The target is an ABM domain-containing protein from bacteria, and the sequence shown may be one domain of it: MIIVIVKAKIKNNKHEELRKIANILQYEYAVNENGCEQYESFIDGDTFITIERWSSQESLDLHLEAEHLKVYVPKLRECVVDETFDVQFIKSDDVSFVKI
The binder is a nanobody, and the starting design reads: EVQLVESGGGLVQPGGSLRLSCAASGSTSGIFFKAWYRQAPGKGRELVAGITRRGTIEYADSVKGRFTISRDNAKNTLYLQMNSLRPEDTAVYYCAFGVYPETDPRGMDYWGQGTLVTVSS

Computed backbone of the complex, before any changes:
Amino acid sequence: MIIVIVKAKIKNNKHEELRKIANILQYEYAVNENGCEQYESFIDGDTFITIERWSSQESLDLHLEAEHLKVYVPKLRECVVDETFDVQFIKSDDVSFVKI
Amino acid sequence: EVQLVESGGGLVQPGGSLRLSCAASGSTSGIFFKAWYRQAPGKGRELVAGITRRGTIEYADSVKGRFTISRDNAKNTLYLQMNSLRPEDTAVYYCAFGVYPETDPRGMDYWGQGTLVTVSS
């Protein structure tokens, strides 16, 4: 199981455009990708964050080759400072869910 | 930090062959896409060949059938075998590593210093 945390700083006046693209990735594509267990994006002030969970390295690697990433990753880069994302990859054996 | 060092460039006659190597040092655990770019005098950098972590390979049309990208993951090394070289292949060749398989060189995260390939009689 691979967890991916993406962070970027949003350019001035790009928040609405970035939110639109992120919604396409989350609601139109990630929901249909094999092995995608979680794909959620957030904006907090000028910070863009995506939290992803993939069932395997293979499912993540297939996602990274997806044609829709070739279309939308460049468009996301235009919305962020320095066209740069900070990406964290975390290997994990298990995840638990509880309500508290 | 990733550091990339190219080697294997030089002068070769038309129809000749060269093998480029790119030695990577540092942590590459987040790298998904590894590629060779080239820059001819007065031109921008262009993708020559790329390989993903899955082993999916992409070539520029101008080099298909002549160039072969390969890798040795244990040695953290990327290779470009260049056969049937032409004068128009003359360029500085760069190794680049990134997360996304983008053709735009600005999407690559790490770059080597480049190695010169000259194809001339």

The binding site lies mostly on the target's helices, which contribute D61, L62, L64, E65, L69, V73 and R77. F89 comes from a strand, and D82 and E83 from a loop. The surface therefore combines a nonpolar strip (L64, L69, V73, F89) with acidic residues (D61, E65, D82, E83) and one basic residue, R77. Every structure here is a computer model, and every effect on binding is a prediction made by scoring those modelled interfaces; nothing is measured.

In the starting model, the binder's CDR1 places F32 against target D61, L64 and E65. In CDR2, T52 and T56 hydrogen-bond to E65, R53 forms a salt bridge with D61, and R54 forms one with E65 while also lying against D61 and L62. In CDR3, V99 rests on F89, Y100 covers L64, L69 and V73, and E102 pairs with R77. Each candidate below is compared with the running best, which at first is this starting design.

The first candidate combines G30I in CDR1 with V99K in CDR3. Binder G30 only grazes target F89, whereas V99 rests on it. G30I with V99K — predicted call: much worse. The model settles on no reliable placement for either new side chain. A likely reason is that K99 brings a positive charge to a spot where a nonpolar side chain had met an aromatic one. The starting design remains the running best.

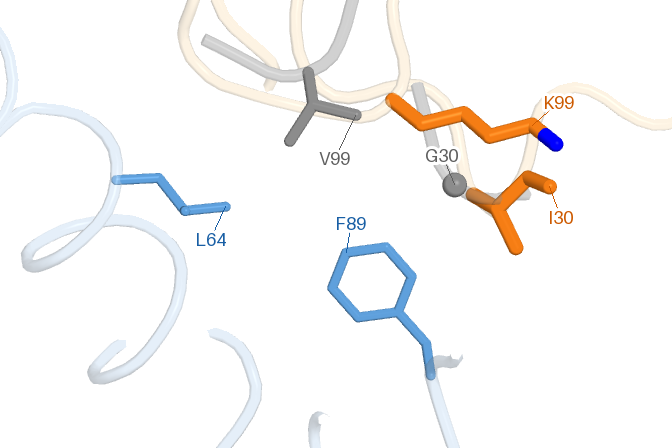
Binder substitutions V99K and G30I near target L64 and F89, with the old side chains in gray, the new ones in orange and the target's residues in blue. The close-ups each come from a single predicted structure, whose polar contacts are dashed; a bond that most other predictions lack is treated as absent in the text.

The next candidate pairs G30V in CDR1 with T56V in CDR2. G30 has its slight contact with target F89, and T56 hydrogen-bonds to target E65. According to the structural model, G30V with T56V leaves predicted binding essentially unchanged. V30 now rests on F89, V56 touches E65 without the hydrogen bond, and binder E58 gains a salt bridge with target K70. The new contacts may offset the lost polar one. Neither substitution is carried forward.

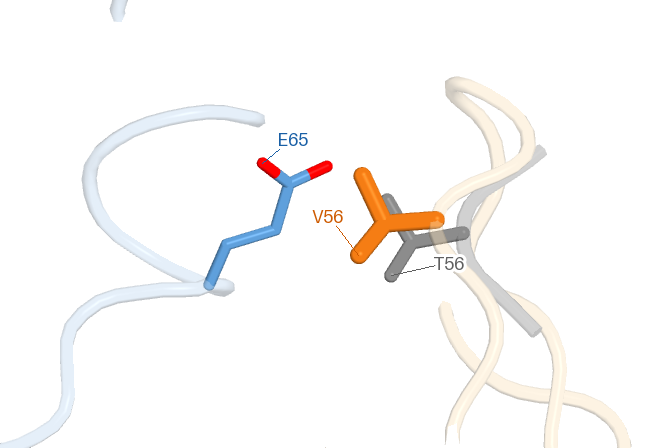
Binder substitution T56V beside target E65.

The third candidate carries R53K in CDR2 and Y100H in CDR3. R53 forms a salt bridge with target D61, and Y100 covers target L64, L69 and V73. As a result of R53K with Y100H, predicted affinity falls sharply. Neither K53 nor H100 has a dependable modelled position. Lysine keeps the positive charge, so the more polar histidine ring, set among nonpolar residues, is the likelier problem, though the pair is not separated. The starting design stays in place.

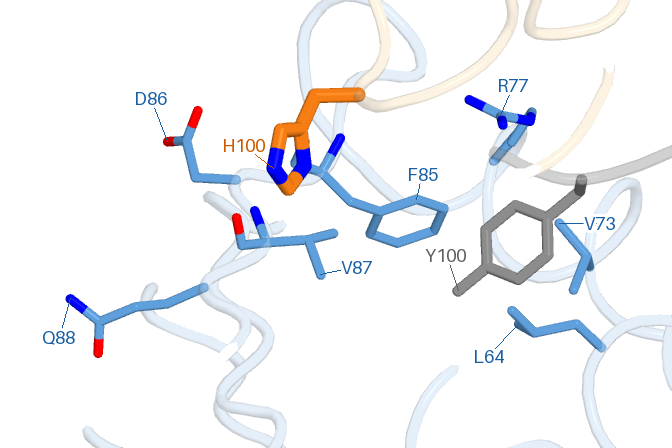
Binder substitution Y100H, laid onto the earlier design's pose, near target L64, V73, R77, F85, D86, V87 and Q88.

Another candidate joins T52D in CDR2 to Y100F in CDR3. T52 both hydrogen-bonds to and rests on target E65, while Y100 covers L64, L69 and V73. T52D with Y100F — predicted call: much worse. The model gives no trustworthy arrangement for D52 or F100. An aspartate next to the acidic E65 would probably be repelled, which could account for the drop. Neither change is kept.

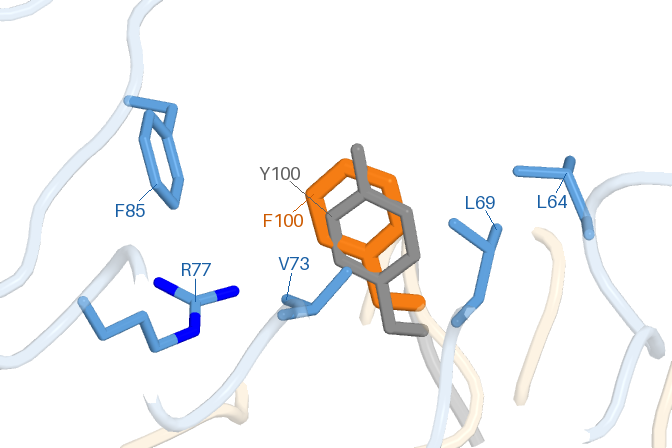
Binder substitution Y100F near target L64, L69, V73, R77 and F85.

P101I and G107S, both in CDR3, come next. P101 makes slight contact with target L64 and K70, and G107 with target R77. According to the structural model, P101I with G107S leaves predicted binding about where it was. I101 now lies against E65 and K70, S107 against R77, and binder E58 gains a salt bridge with K70; E102 no longer lies against R77. These gains and losses may roughly cancel. The running best is still the starting design.

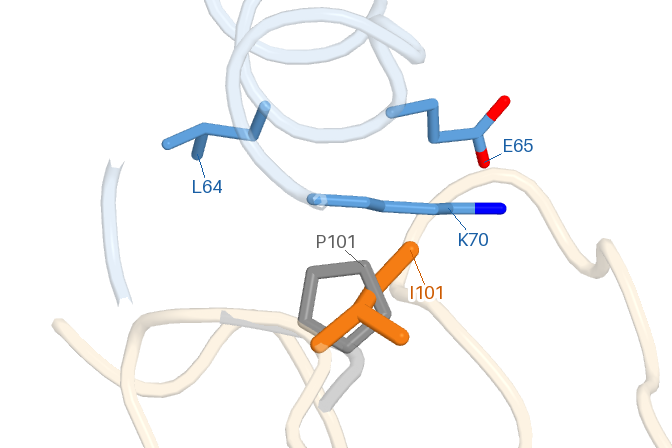
Binder substitution P101I near target L64, E65 and K70.

The following candidate changes CDR1 twice, with G30Y and F32D. G30 grazes target F89, and F32 lies against D61, L64 and E65. As a result of G30Y with F32D, predicted affinity drops by a large margin. Both new side chains lack a reliable modelled position. D32 would sit near two acidic target residues, so charge repulsion and the loss of an aromatic ring are plausible causes. Both substitutions are dropped.

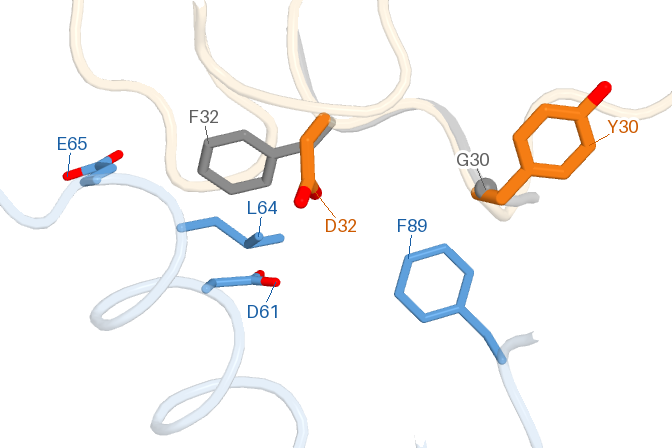
Binder substitutions G30Y and F32D, laid onto the earlier design's pose, near target D61, L64, E65 and F89.

Next are E102V and R106N in CDR3. E102 forms a salt bridge with target R77 and lies against it; R106 has a slight contact with target E83. E102V with R106N — predicted call: worse. V102 makes only slight contact with target P74, and N106 lightly touches R77 and E83. Valine has no charge to offer R77, which probably matters here. The starting design is retained.

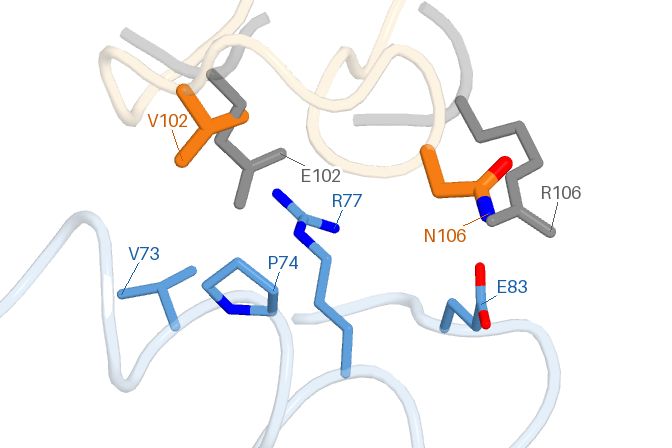
Binder substitutions E102V and R106N near target V73, P74, R77 and E83.

R54I in CDR2 and Y100F in CDR3 form the next candidate. R54 touches target D61, L62 and E65 and forms a salt bridge with E65; Y100 covers L64, L69 and V73. According to the structural model, R54I with Y100F decreases predicted binding. I54 still reaches the same three residues, but without the salt bridge. F100 keeps all of its predecessor's contacts, while E102 no longer lies against R77. The missing positive charge at position 54, facing acidic residues, is a reasonable explanation. Neither substitution is adopted.

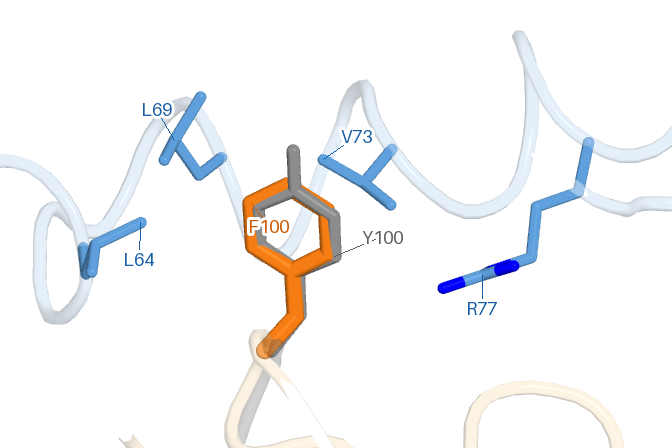
Binder substitution Y100F near target L64, L69, V73 and R77, from the candidate that also carries R54I.

The next candidate has G55D in CDR2 and Y100F in CDR3. G55 has no steady contact with the target, and Y100 covers L64, L69 and V73. As a result of G55D with Y100F, predicted affinity increases. F100 holds the same three contacts, D55 still makes none, and V99 now also rests on L64. Losing the tyrosine hydroxyl may suit this nonpolar strip, but the contribution of G55D cannot be separated. Both substitutions enter the running best.

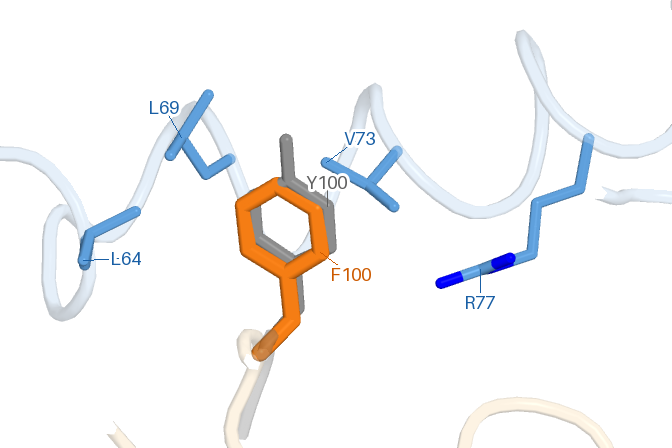
Binder substitution Y100F near target L64, L69, V73 and R77, from the candidate that also carries G55D.

On this new background, F32M in CDR1 is combined with T103P in CDR3. F32 lies against target D61, L64 and E65; T103 has no steady contact. F32M with T103P — predicted call: worse. M32 touches the same three residues, and P103 none. P101 gains contact with L64 and E65, and R106 lies against E83, but V99 loses L64. Methionine lacks the aromatic ring, which may explain part of the decline. The running best keeps F32 and T103.

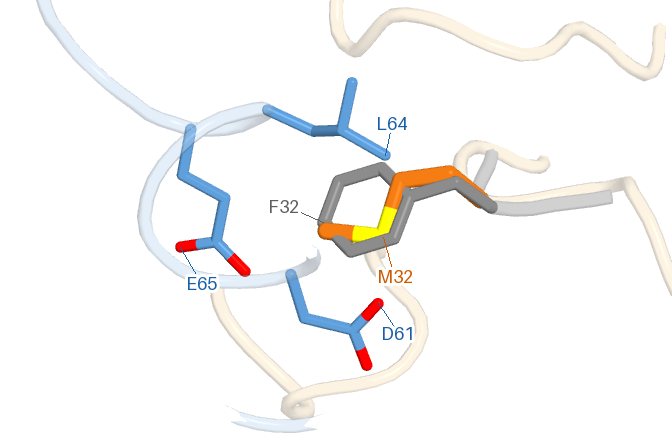
Binder substitution F32M near target D61, L64 and E65, from the candidate that also carries T103P.

R54S in CDR2 and E102D in CDR3 alter both sides of the charge pattern. R54 forms a salt bridge with target E65 and touches D61 and L62, while E102 forms one with target R77. According to the structural model, R54S with E102D greatly decreases predicted binding. S54 retains only a hydrogen bond to E65, D102 barely reaches R77, and V99 loses L64. Serine is small and uncharged, and aspartate is shorter than glutamate, so both salt bridges are probably lost for want of charge or length. Neither change is kept.

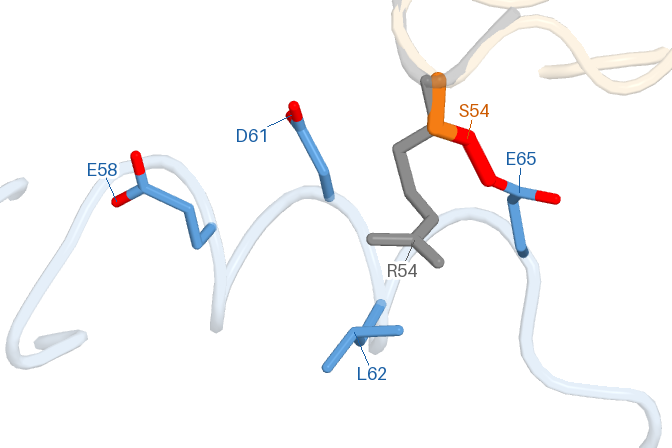
Binder substitution R54S near target E58, D61, L62 and E65.

F32M in CDR1 is then paired with M108L in CDR3. F32 meets target D61, L64 and E65, and M108 has no steady contact. As a result of F32M with M108L, predicted affinity decreases. The listed contacts do not change: M32 reaches the same residues and L108 reaches none. They therefore do not explain the result, although the lost aromatic ring remains a possible cause. The running best is unaltered.

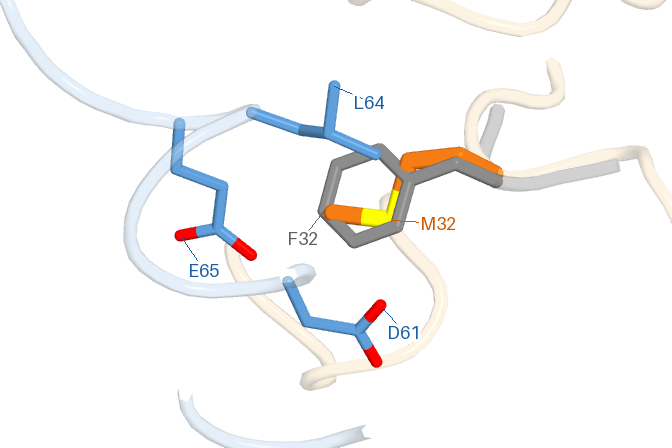
Binder substitution F32M near target D61, L64 and E65, from the candidate that also carries M108L.

The next candidate changes CDR3 twice, with F100E and R106I. F100 covers target L64, L69 and V73, and R106 in the running best forms a salt bridge with target E83. F100E with R106I — predicted call: much worse. The model finds no convincing position for either E100 or I106. A charged glutamate is a poor match for the two leucines and the valine, which likely contributes. Both substitutions are set aside.

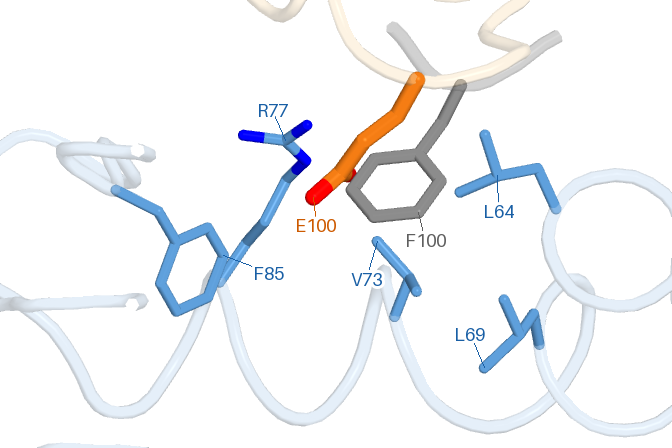
Binder substitution F100E, laid onto the earlier design's pose, near target L64, L69, V73, R77 and F85.

R53G in CDR2 and R106V in CDR3 each replace an arginine. R53 forms a salt bridge with target D61, and R106 forms one with target E83. According to the structural model, R53G with R106V increases predicted binding. G53 has no steady contact, and V106 lies against E83 without a charge pair. Two salt bridges disappear, so the contacts do not explain the gain, and the two substitutions are not separated. Both join the running best, alongside G55D and Y100F.

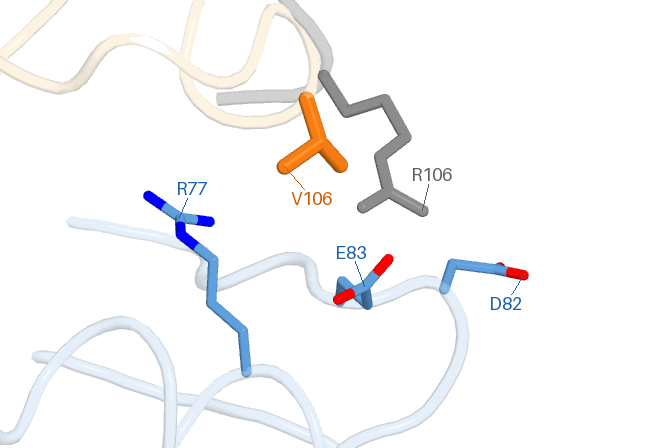
Binder substitution R106V near target R77, D82 and E83.

F32T in CDR1 and G107L in CDR3 follow. F32 lies against target D61, L64 and E65, while G107 only grazes target R77. As a result of F32T with G107L, predicted affinity falls heavily. Neither T32 nor L107 is placed with any certainty. Threonine is much smaller than phenylalanine and has no ring, so it probably cannot fill the same role. The running best does not change.

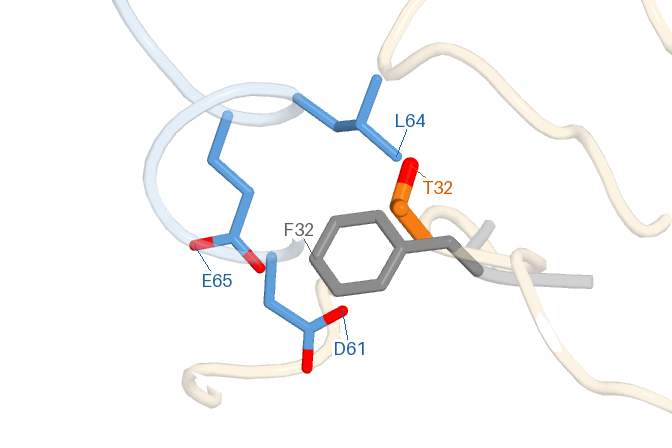
Binder substitution F32T near target D61, L64 and E65.

E102Y and V106K, both in CDR3, make up another candidate. E102 forms a salt bridge with target R77, and V106 lies against target E83. E102Y with V106K — predicted call: much worse. Y102 now rests on V73, and K106 makes only slight contact with E83 despite its opposite charge. The loss of the negative charge facing R77 is a likely factor. E102 and V106 are retained.

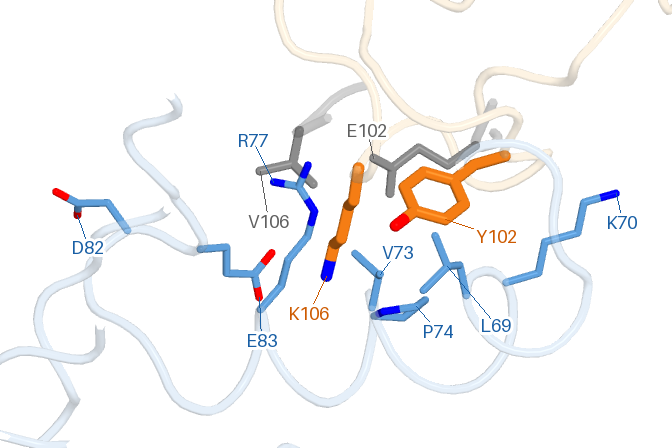
Binder substitutions E102Y and V106K near target L69, K70, V73, P74, R77, D82 and E83.

Next come R54Y in CDR2 and V99M in CDR3. R54 forms a salt bridge with target E65 and touches D61 and L62; V99 rests on L64 and F89. According to the structural model, R54Y with V99M strongly decreases predicted binding. The model is unsure where both Y54 and M99 lie. Tyrosine lacks arginine's positive charge, which probably leaves the acidic residues without a partner. Neither substitution is carried forward.

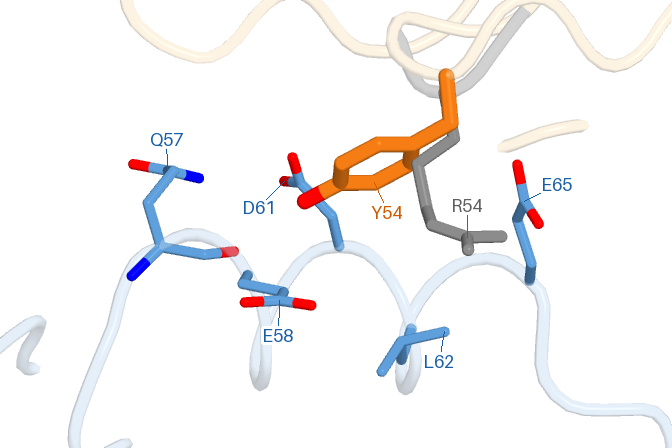
Binder substitution R54Y, laid onto the earlier design's pose, near target Q57, E58, D61, L62 and E65.

F32L in CDR1 is combined with P101F in CDR3. F32 lies against target D61, L64 and E65, and P101 makes slight contact with L64. As a result of F32L with P101F, predicted affinity declines by a wide margin. L32 and F101 both lack a dependable modelled position. Leucine is nonpolar but not aromatic, so the missing ring may matter, though the bulkier F101 could also be responsible. The running best stands.

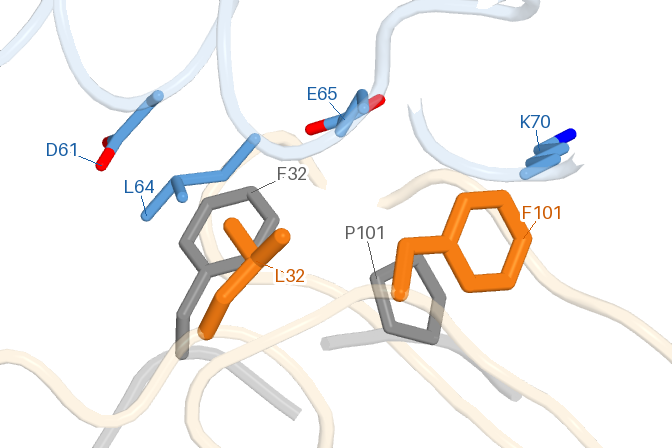
Binder substitutions F32L and P101F near target D61, L64, E65 and K70.

The overall best is therefore the design carrying R53G, G55D, Y100F and R106V, and it is predicted to bind far better than the starting design.
Final design: EVQLVESGGGLVQPGGSLRLSCAASGSTSGIFFKAWYRQAPGKGRELVAGITGRDTIEYADSVKGRFTISRDNAKNTLYLQMNSLRPEDTAVYYCAFGVFPETDPVGMDYWGQGTLVTVSS

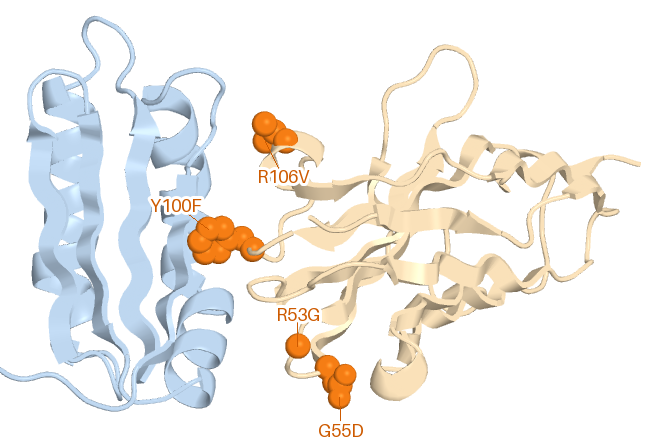
The whole final complex, with the target in pale blue, the binder in pale orange and the side chains that differ from the start as orange spheres.

For this target, the predictions favor an aromatic and nonpolar core flanked by matched charges. At binder position 32, phenylalanine is preferred: aspartate, methionine, threonine and leucine all appear in weaker candidates, though always with a second change. Position 100 calls for a large aromatic side chain over L64, L69 and V73. Phenylalanine is in the best design, but it also appears in two weaker candidates, so its advantage over tyrosine is not isolated; histidine and glutamate are best avoided. Position 99 favors valine against L64 and F89, with lysine and methionine both found in much weaker candidates.

Around this core, position 54 favors arginine facing D61 and E65, since isoleucine, serine and tyrosine all accompany losses. Position 102 favors glutamate opposite R77; valine, tyrosine and even the shorter aspartate accompany losses. Threonine at position 52 suits E65, where an added acid is a risk. Threonine at position 56 also bonds to E65, yet valine there, tested with G30V, costs nothing overall.

Not every salt bridge deserves protection. Glycine at 53 and valine at 106 arrive together in an improved design, although their separate effects are unknown. At the edges, positions 101 and 107 tolerate isoleucine and serine as a pair, while phenylalanine at 101 and leucine at 107 occur only in much weaker candidates that also alter F32. The safest course the predictions suggest is to keep F32, R54, V99, F100 and E102, and to avoid placing acids beside D61 and E65 or charges within the nonpolar strip.